Editing a minibinder against a Bacillaceae SHSP domain-containing protein

Target sequence: MNGKDENAPFDSKLIENWFEQFFLDPLTTYLDETVFRIDLFETENEFIVEALLPSCQKENIHVAVNGQELSIKVKDHKKNHPHSHNYKIRTVTFPMSIDELKIDTRFEHDILEIKLYKKDK

Starting binder sequence: NPPRFRLQINFLGRLIEIPLASERDRRIILDIYRKYAEEFVRTGSIEGMEERIIRDFKENGIPVTDFAQMTIRLFIEGIERELPQ

Backbone model:
């Protein structure tokens, strides 16, 4: 008889190890600090993404959608590298395809606001 | 600037970020998911689990948004693929 505990099959270490891999600890703080901050909101009728983009020109901000993904790409020209074009990018995965949603974008006071309007039904 | 709370999911190599209202909500949601992961390890069954998780969200005052529903489905798919029964 080995010590297998068939009457108590629960292994809390197994579940906690899986949780740590599946639910990543706050990587979002790293991305907000190293790339640029975003905020994500959901209401009954809208999704709202806000990106804080200080010292950015509107011409250097590119918003794209593809399937379930929204991407925000920002060109960043470094003074020390006059021919270098650095890009910062953040992506948001949505619970559905957003290709057909109406989208409004607005950039004011260093905040990019992207509203996606949910479909009825 | 008020703090931001998000749940981060690594699913099939993709980072998925889910908005949350508070750290309290994050703890409640993770406790609910832990309960059902334990159930799955014990029973090997996901039958009716999505509906029961949704009910538990509602009973704890957690909004069942489209993002929340995506997270619930990703959690169930995750335990079914990756937790031994």
């Amino acid at each position: 008889m080995n010590g297998k505990d068939e009457n108590a099959p629960f292994d809390s270490k197994l579940i906690e190890n899986w949780f740590e891999q599946f639910f990543l600890d706050p990587l979002t703080t790293y991305l907000d600090e190293t790339v640029f901050r975003i905020d994500l909101f959901e209401t009954e009728n809208e999704f709202i993404v806000e990106a804080l983009l200080p010292s950015c020109q509107k011409e250097n901000i590119h918003v794209a959608v593809n399937g379930q993904e929204l991407s925000i790409k920002v060109k960043d020209h470094k003074k020390n590298h006059p021919h270098s074009h650095n890009y910062k990018i953040r992506t948001v995965t949505f619970p559905m395809s957003i290709d057909e949603l109406k989208i409004d974008t607005r950039f004011e006071h260093d905040i990019l606001e992207i509203k996606l309007y949910k479909k009825d039904k | 600037n008020p703090p931001r709370f998000r749940l981060q999911i690594n699913f099939l190599g993709r980072l998925i970020e889910i908005p949350l209202a508070s750290e309290r909500d994050r703890r409640i949601i993770l406790d609910i998911y832990r309960k059902y992961a334990e159930e799955f390890v014990r029973t090997g069954s996901i039958e009716g689990m999505e509906e029961r998780i949704i009910r538990d969200f509602k009973e704890n005052g957690i909004p069942v948004t489209d993002f929340a529903q995506m997270t619930i489905r990703l959690f169930i798919e995750g335990i079914e693929r990756e937790l031994p029964q």

The target was an SHSP domain-containing protein from Bacillaceae, possibly a single domain of it, and the binder was a miniprotein of 85 residues. All structures and binding outcomes described here were computed predictions, and none was measured in an experiment.

The site had two main parts. In one, a helix and the following loop of the target displayed the hydrophobic residues L14, I15, W18, F19, F22, F23 and L24, which met the binder's first strand, its first and third helices and its tail. In the other, target strands and nearby loops presented L40, E42, F47, T93, F94 and P95 to the binder's second strand and the start of its third helix. Charged target residues, including D32 and R90, formed salt bridges with the binder.

Each mutant carried one edit and was compared with the parent sequence, meaning the best design up to that point. The starting binder was the first parent sequence.

1. The edit was R to A at position 6, in the binder's first strand. R6 had formed a salt bridge with target D32, hydrogen-bonded to the backbone of I38 and rested against T28, while lying near the like charge of R90. Predicted affinity decreased, and the edit was dropped. Alanine made no lasting contact with the target, which suggests that the arginine's polar bonds were worth more than any relief from repulsion by R90.

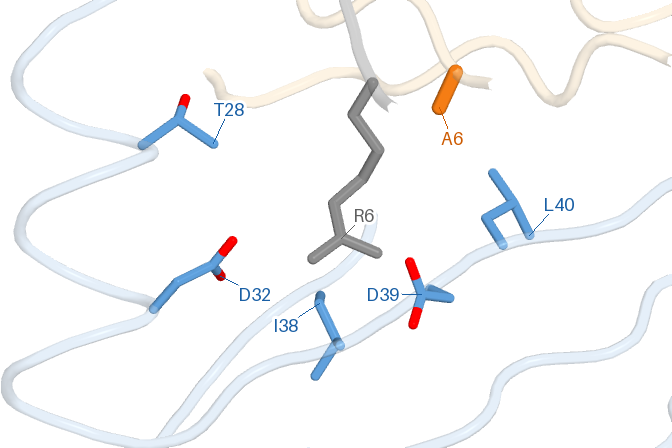
R to A at position 6, with the old side chain in gray, the new one in orange, and target T28, D32, I38, D39 and L40 in blue. Only one of the repeated predictions is pictured each time, with dashes for its possible hydrogen bonds; the text follows the consensus of the predictions, so the two can differ.

2. Further along the same strand, I to S at position 9 replaced a side chain that lay against target F22 and F23. This was predicted to destabilize the complex greatly, so the parent sequence stood. Serine hydrogen-bonded to the backbone of F22, but binder Q8 and N10 lost their contacts with target L24, including the backbone hydrogen bond from Q8. A small polar group was probably a poor substitute beside the aromatic rings, and contacts gained elsewhere did not compensate.

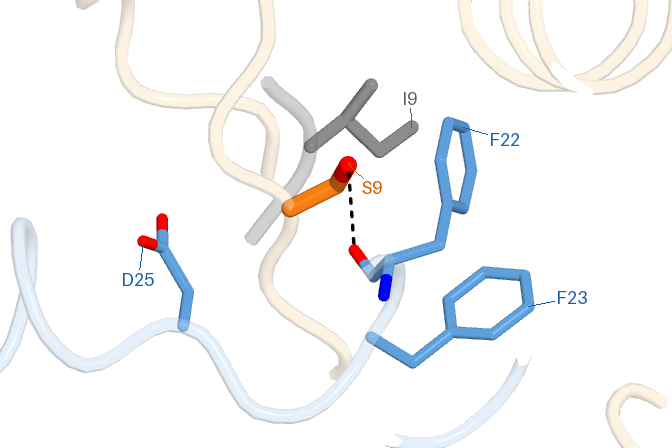
I to S at position 9, beside target F22, F23 and D25.

3. In the binder's third helix, the edit was F to W at position 67. The phenylalanine had sat among target L40, E42, F47, F94 and P95, with its backbone hydrogen-bonded to E42. Predicted affinity increased, and this mutant became the parent sequence. Tryptophan kept those contacts, reached target V92 and added a hydrogen bond to the backbone of T93, although binder L30 lost touch with target F19. The larger ring probably filled this mostly hydrophobic pocket better, while offering an NH donor that phenylalanine lacks.

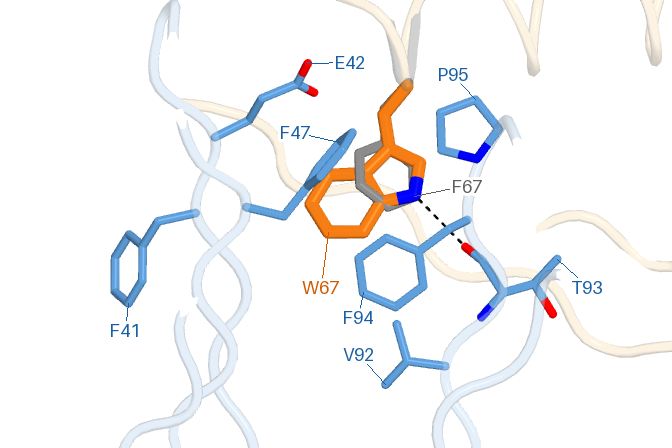
F to W at position 67, among target F41, E42, F47, V92, T93, F94 and P95.

4. E to L at position 17 altered the binder's second strand, where the glutamate had formed a salt bridge with target R90. Predicted affinity was far lower, and E17 stayed. Leucine leaned against target I38, while binder R4 lost contact with target R37 and binder R6 with target T28. The new hydrophobic contact apparently could not replace a charge pair, which may also have helped the binder's R6 sit near R90.

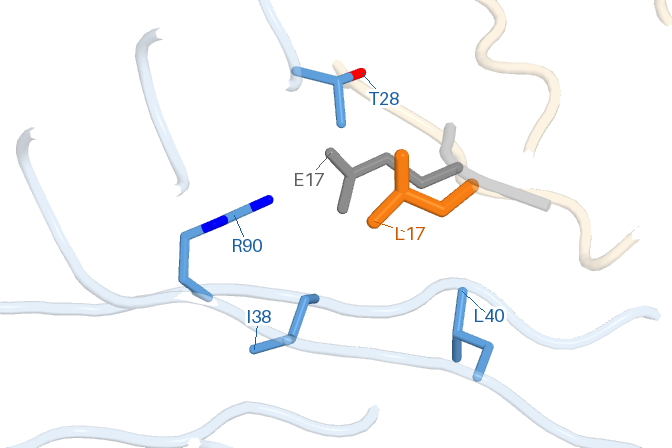
E to L at position 17, with target T28, I38, L40 and R90.

5. The next mutant had G to I at position 78, in the third helix, where glycine had only grazed target W18 and F22. The edit was predicted to destabilize the complex and was not kept. Isoleucine made fuller contact with both rings, but binder F75 came away from target F19 and binder E82 no longer lay against W18. The added bulk may have pushed its neighbors out of place, so an apparent gap is not always free space.

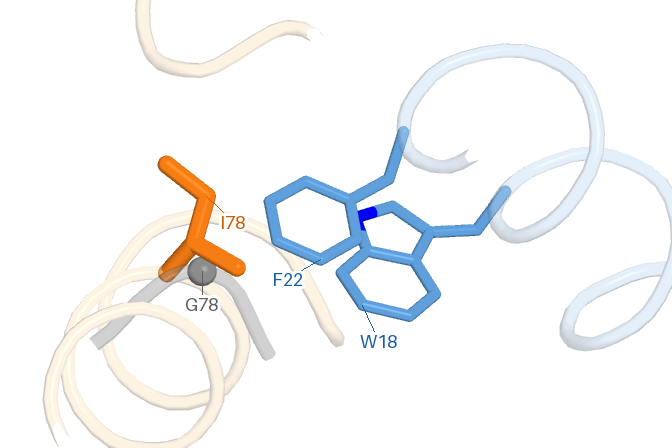
G to I at position 78, facing target W18 and F22.

6. At the binder's amino terminus, N to W at position 1 replaced a loop residue that brushed target R37. Predicted affinity was about the same, and the parent sequence was retained. Tryptophan settled against target E50, while binder R4 stopped leaning on target D39. A chain end is often mobile, which may be why a new contact there counted for little.

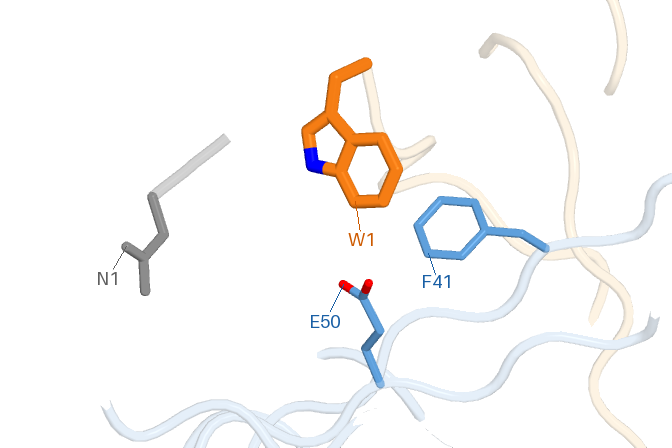
N to W at position 1, with the old binder overlaid on the new pose, near target F41 and E50.

7. In the first helix, E to L at position 38 changed a side chain that touched target I15. The edit was predicted neither to stabilize nor to destabilize the complex appreciably, and it was not carried forward. Leucine touched both I15 and D11 of the target, binder R42 gained a salt bridge with D11, and binder L30 regained target F19. These added contacts do not explain the lack of improvement.

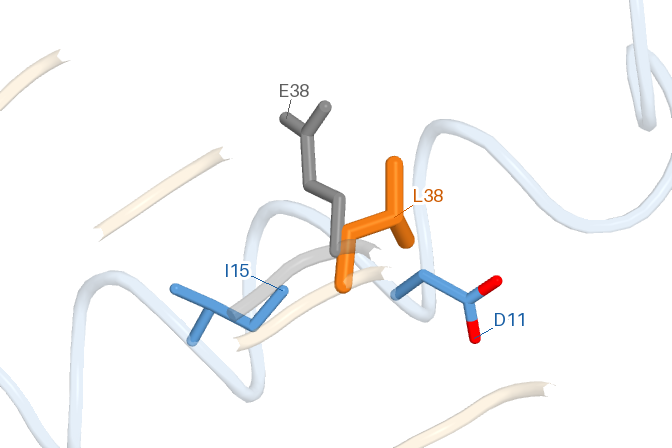
E to L at position 38, next to target D11 and I15.

8. R to Q at position 6 replaced the arginine that bonded to target D32 and the backbone of I38. Predicted affinity decreased sharply, and the parent sequence kept R6. Glutamine only skimmed target D39 and L40, and several more distant contacts shifted, with binder M70 losing target F94. Although glutamine can donate hydrogen bonds, it probably lacked the reach and positive charge that suited this spot.

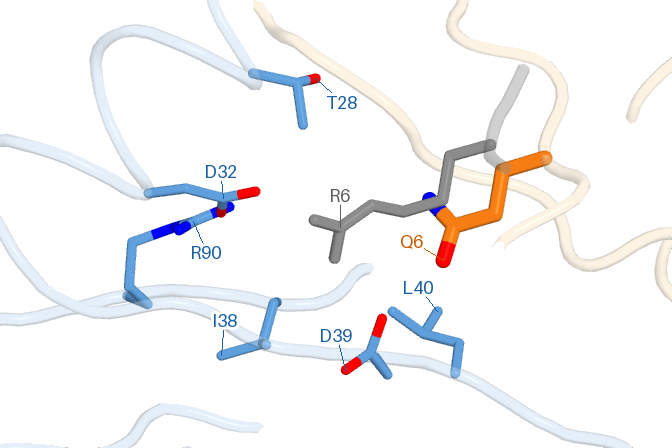
R to Q at position 6, with target T28, D32, I38, D39, L40 and R90.

9. The edit E to I at position 17 exchanged the binder's salt-bridge partner for target R90. It was predicted to destabilize the complex severely and was discarded. The mutant could not be placed reliably on the target, so its contacts could not be read. Taken with the leucine result, this suggested that the position needed its negative charge, which neither hydrophobic shape could supply.

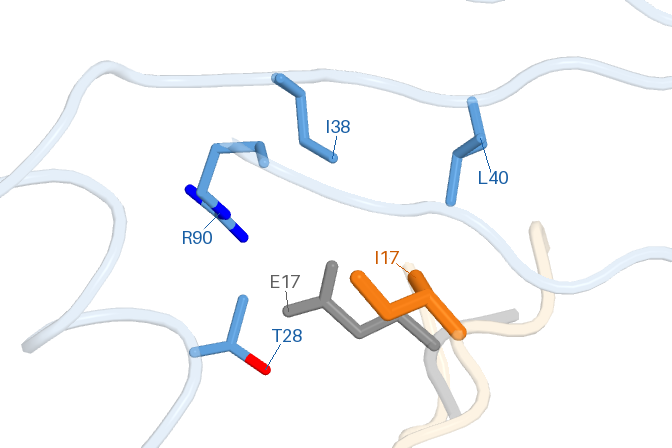
E to I at position 17, shown with target T28, I38, L40 and R90.

10. In the first strand, L to N at position 7 replaced a leucine that rested on target F23. Predicted affinity was lower, leaving the parent sequence as it was. Asparagine made only glancing contact with target D25. Binder R6 gained a salt bridge with target D39, but binder F11 and M70 lost target F22 and F94, respectively. The short polar side chain probably left F23 less well covered.

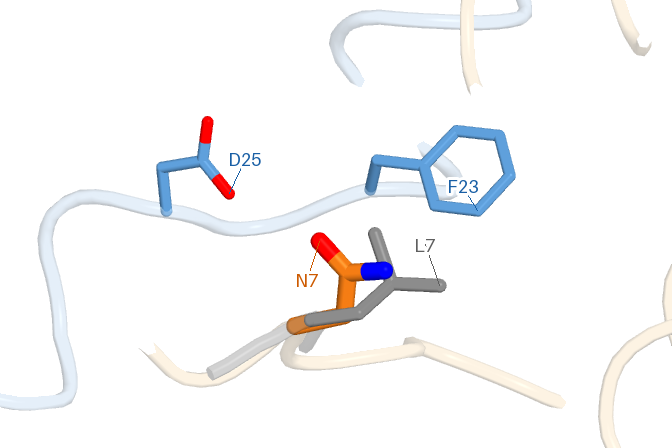
L to N at position 7, near target F23 and D25.

11. This mutant carried N to Y at position 10, also in the first strand. The asparagine had touched target L24 and shared a backbone hydrogen bond with target F22. Predicted affinity decreased, and the edit was set aside. Tyrosine preserved both interactions and nothing changed elsewhere, so the contacts offer no explanation for the loss.

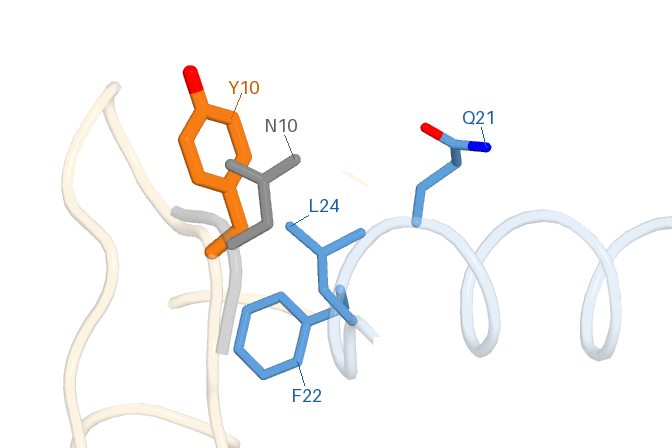
N to Y at position 10, alongside target Q21, F22 and L24.

12. L to Q at position 7 again changed the leucine lying against target F23. Predicted affinity held roughly steady, and L7 remained in the parent sequence. Glutamine kept the F23 contact and hydrogen-bonded to the backbone of target L24, while nearby binder residues gained some contacts and lost others. It is one methylene longer than asparagine, so reaching F23 may have mattered more here than being strictly hydrophobic.

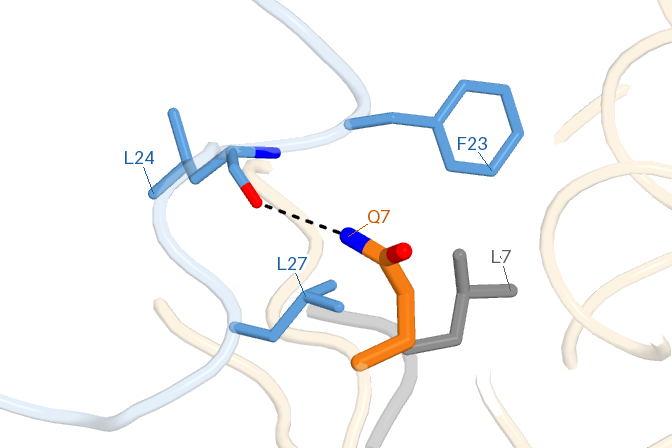
L to Q at position 7, with target F23, L24 and L27.

13. One residue along, the edit was Q to L at position 8. The glutamine had touched target L24, L27 and T28, hydrogen-bonded to T28, and paired its backbone with that of L24. Predicted affinity was essentially unchanged, and the edit was not adopted. Leucine gave up L27 and T28 but kept both interactions with L24, and binder N10 gained a hydrogen bond to the backbone of target Q21. The backbone pairing may have been this position's main contribution.

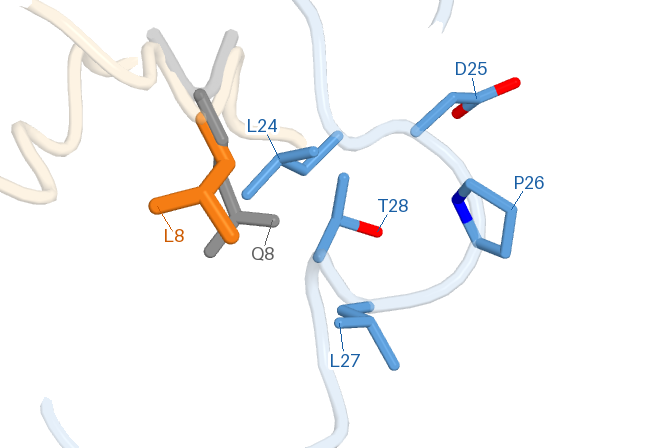
Q to L at position 8, beside target L24, D25, P26, L27 and T28.

14. N to Q at position 1 lengthened the terminal residue that lightly touched target R37. The complex was predicted to be about as stable as before, so the parent sequence stayed. Glutamine lay against R37 and hydrogen-bonded to it, while binder M70 lost target F94. As with tryptophan, an extra contact at the chain end seemed to add little.

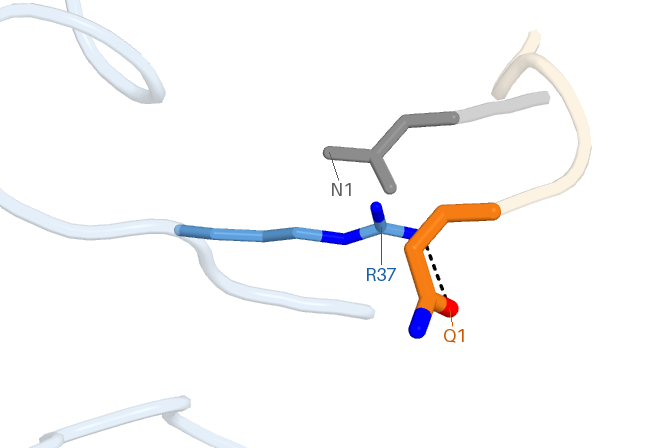
N to Q at position 1, next to target R37.

15. The edit R to N at position 6 put an amide in place of the arginine that engaged target T28, D32 and I38. Predicted affinity was much lower, and the mutant was dropped. No dependable bound arrangement emerged. Alanine, glutamine and asparagine all pointed to a need for arginine's length and charge, though the contacts do not show why the amides fared worse than alanine.

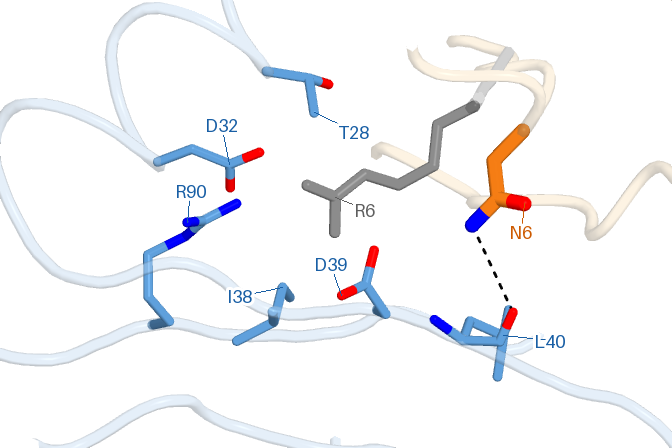
R to N at position 6, shown with target T28, D32, I38, D39, L40 and R90.

16. In the third helix, L to Y at position 74 replaced a leucine in marginal contact with target F22. This was predicted to destabilize the complex strongly, and L74 was retained. Tyrosine only grazed target F22 and Q68, and binder F11 lost its contact with F22. Such small changes hardly account for so large an effect, although the bigger, more polar ring may have disturbed the binder's own packing.

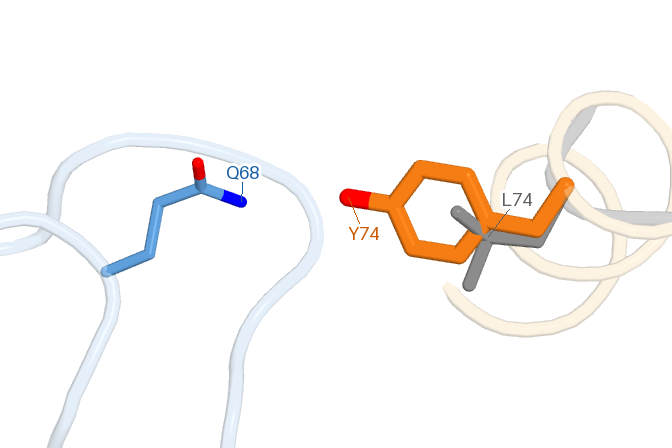
L to Y at position 74, near target Q68.

17. A to G at position 37 removed a methyl group in the first helix that just reached target I15 and F19. Predicted affinity scarcely moved, and the parent sequence was unchanged. Glycine stayed in faint contact with I15, binder F75 gained target F22, and binder R6 lost target T28. The methyl group apparently contributed little in this setting.

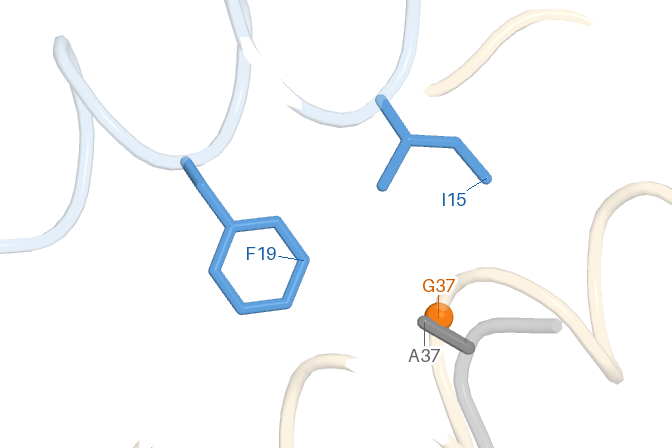
A to G at position 37, facing target I15 and F19.

18. Also in the first helix, Y to L at position 33 replaced a ring that lay against target F19 and F23. The edit was predicted to stabilize the complex, and the mutant became the parent sequence. Leucine kept both contacts, while binder L30 regained target F19 and binder L83 met target L14. A smaller, wholly nonpolar side chain may have let the surrounding residues settle more closely around the target's hydrophobic helix.

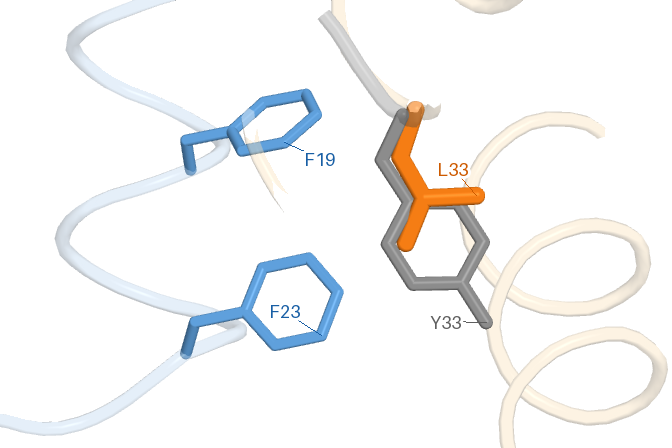
Y to L at position 33, with target F19 and F23.

The best design overall combined F to W at position 67 with Y to L at position 33. Its predicted affinity was far higher than that of the starting binder, and its interface was modelled with confidence.

Final binder sequence: NPPRFRLQINFLGRLIEIPLASERDRRIILDILRKYAEEFVRTGSIEGMEERIIRDFKENGIPVTDWAQMTIRLFIEGIERELPQ

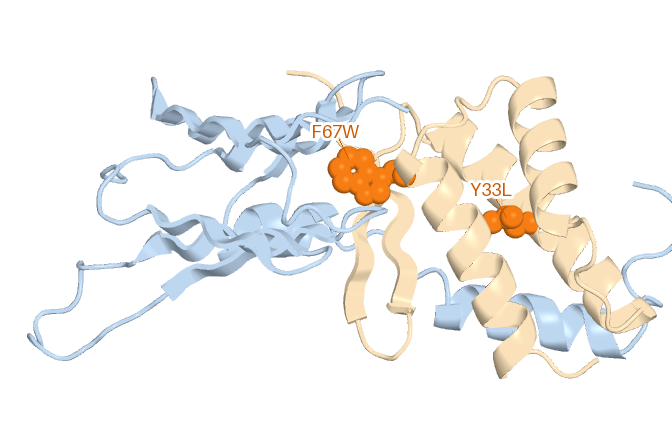
The whole final complex, with the target in pale blue, the binder in pale orange, and the side chains that differ from the start, L33 and W67, as orange spheres.

Against this target, the predictions favored well-fitted hydrophobic side chains in both parts of the site. Binder position 67 did better with tryptophan, a large ring able to contact target L40, F47, V92, F94 and P95 while bonding to the backbone of T93. At position 33, leucine was preferred to tyrosine against target F19 and F23. Along the binder's first strand, the predictions favored a hydrophobic residue at position 9, a side chain at position 7 that reached target F23, and intact backbone pairing from positions 8 and 10 to target L24 and F22. They also favored keeping charge pairs, with binder R6 facing target D32 and binder E17 facing target R90.

The edits to avoid, by these predictions, were neutral replacements at binder positions 6 and 17, short polar residues at 7 and 9, and added bulk such as tyrosine at 10 or 74 or isoleucine at 78. Positions 1, 8, 37 and 38 tolerated the edits tried without benefiting, and a new contact alone was no guarantee of higher predicted affinity.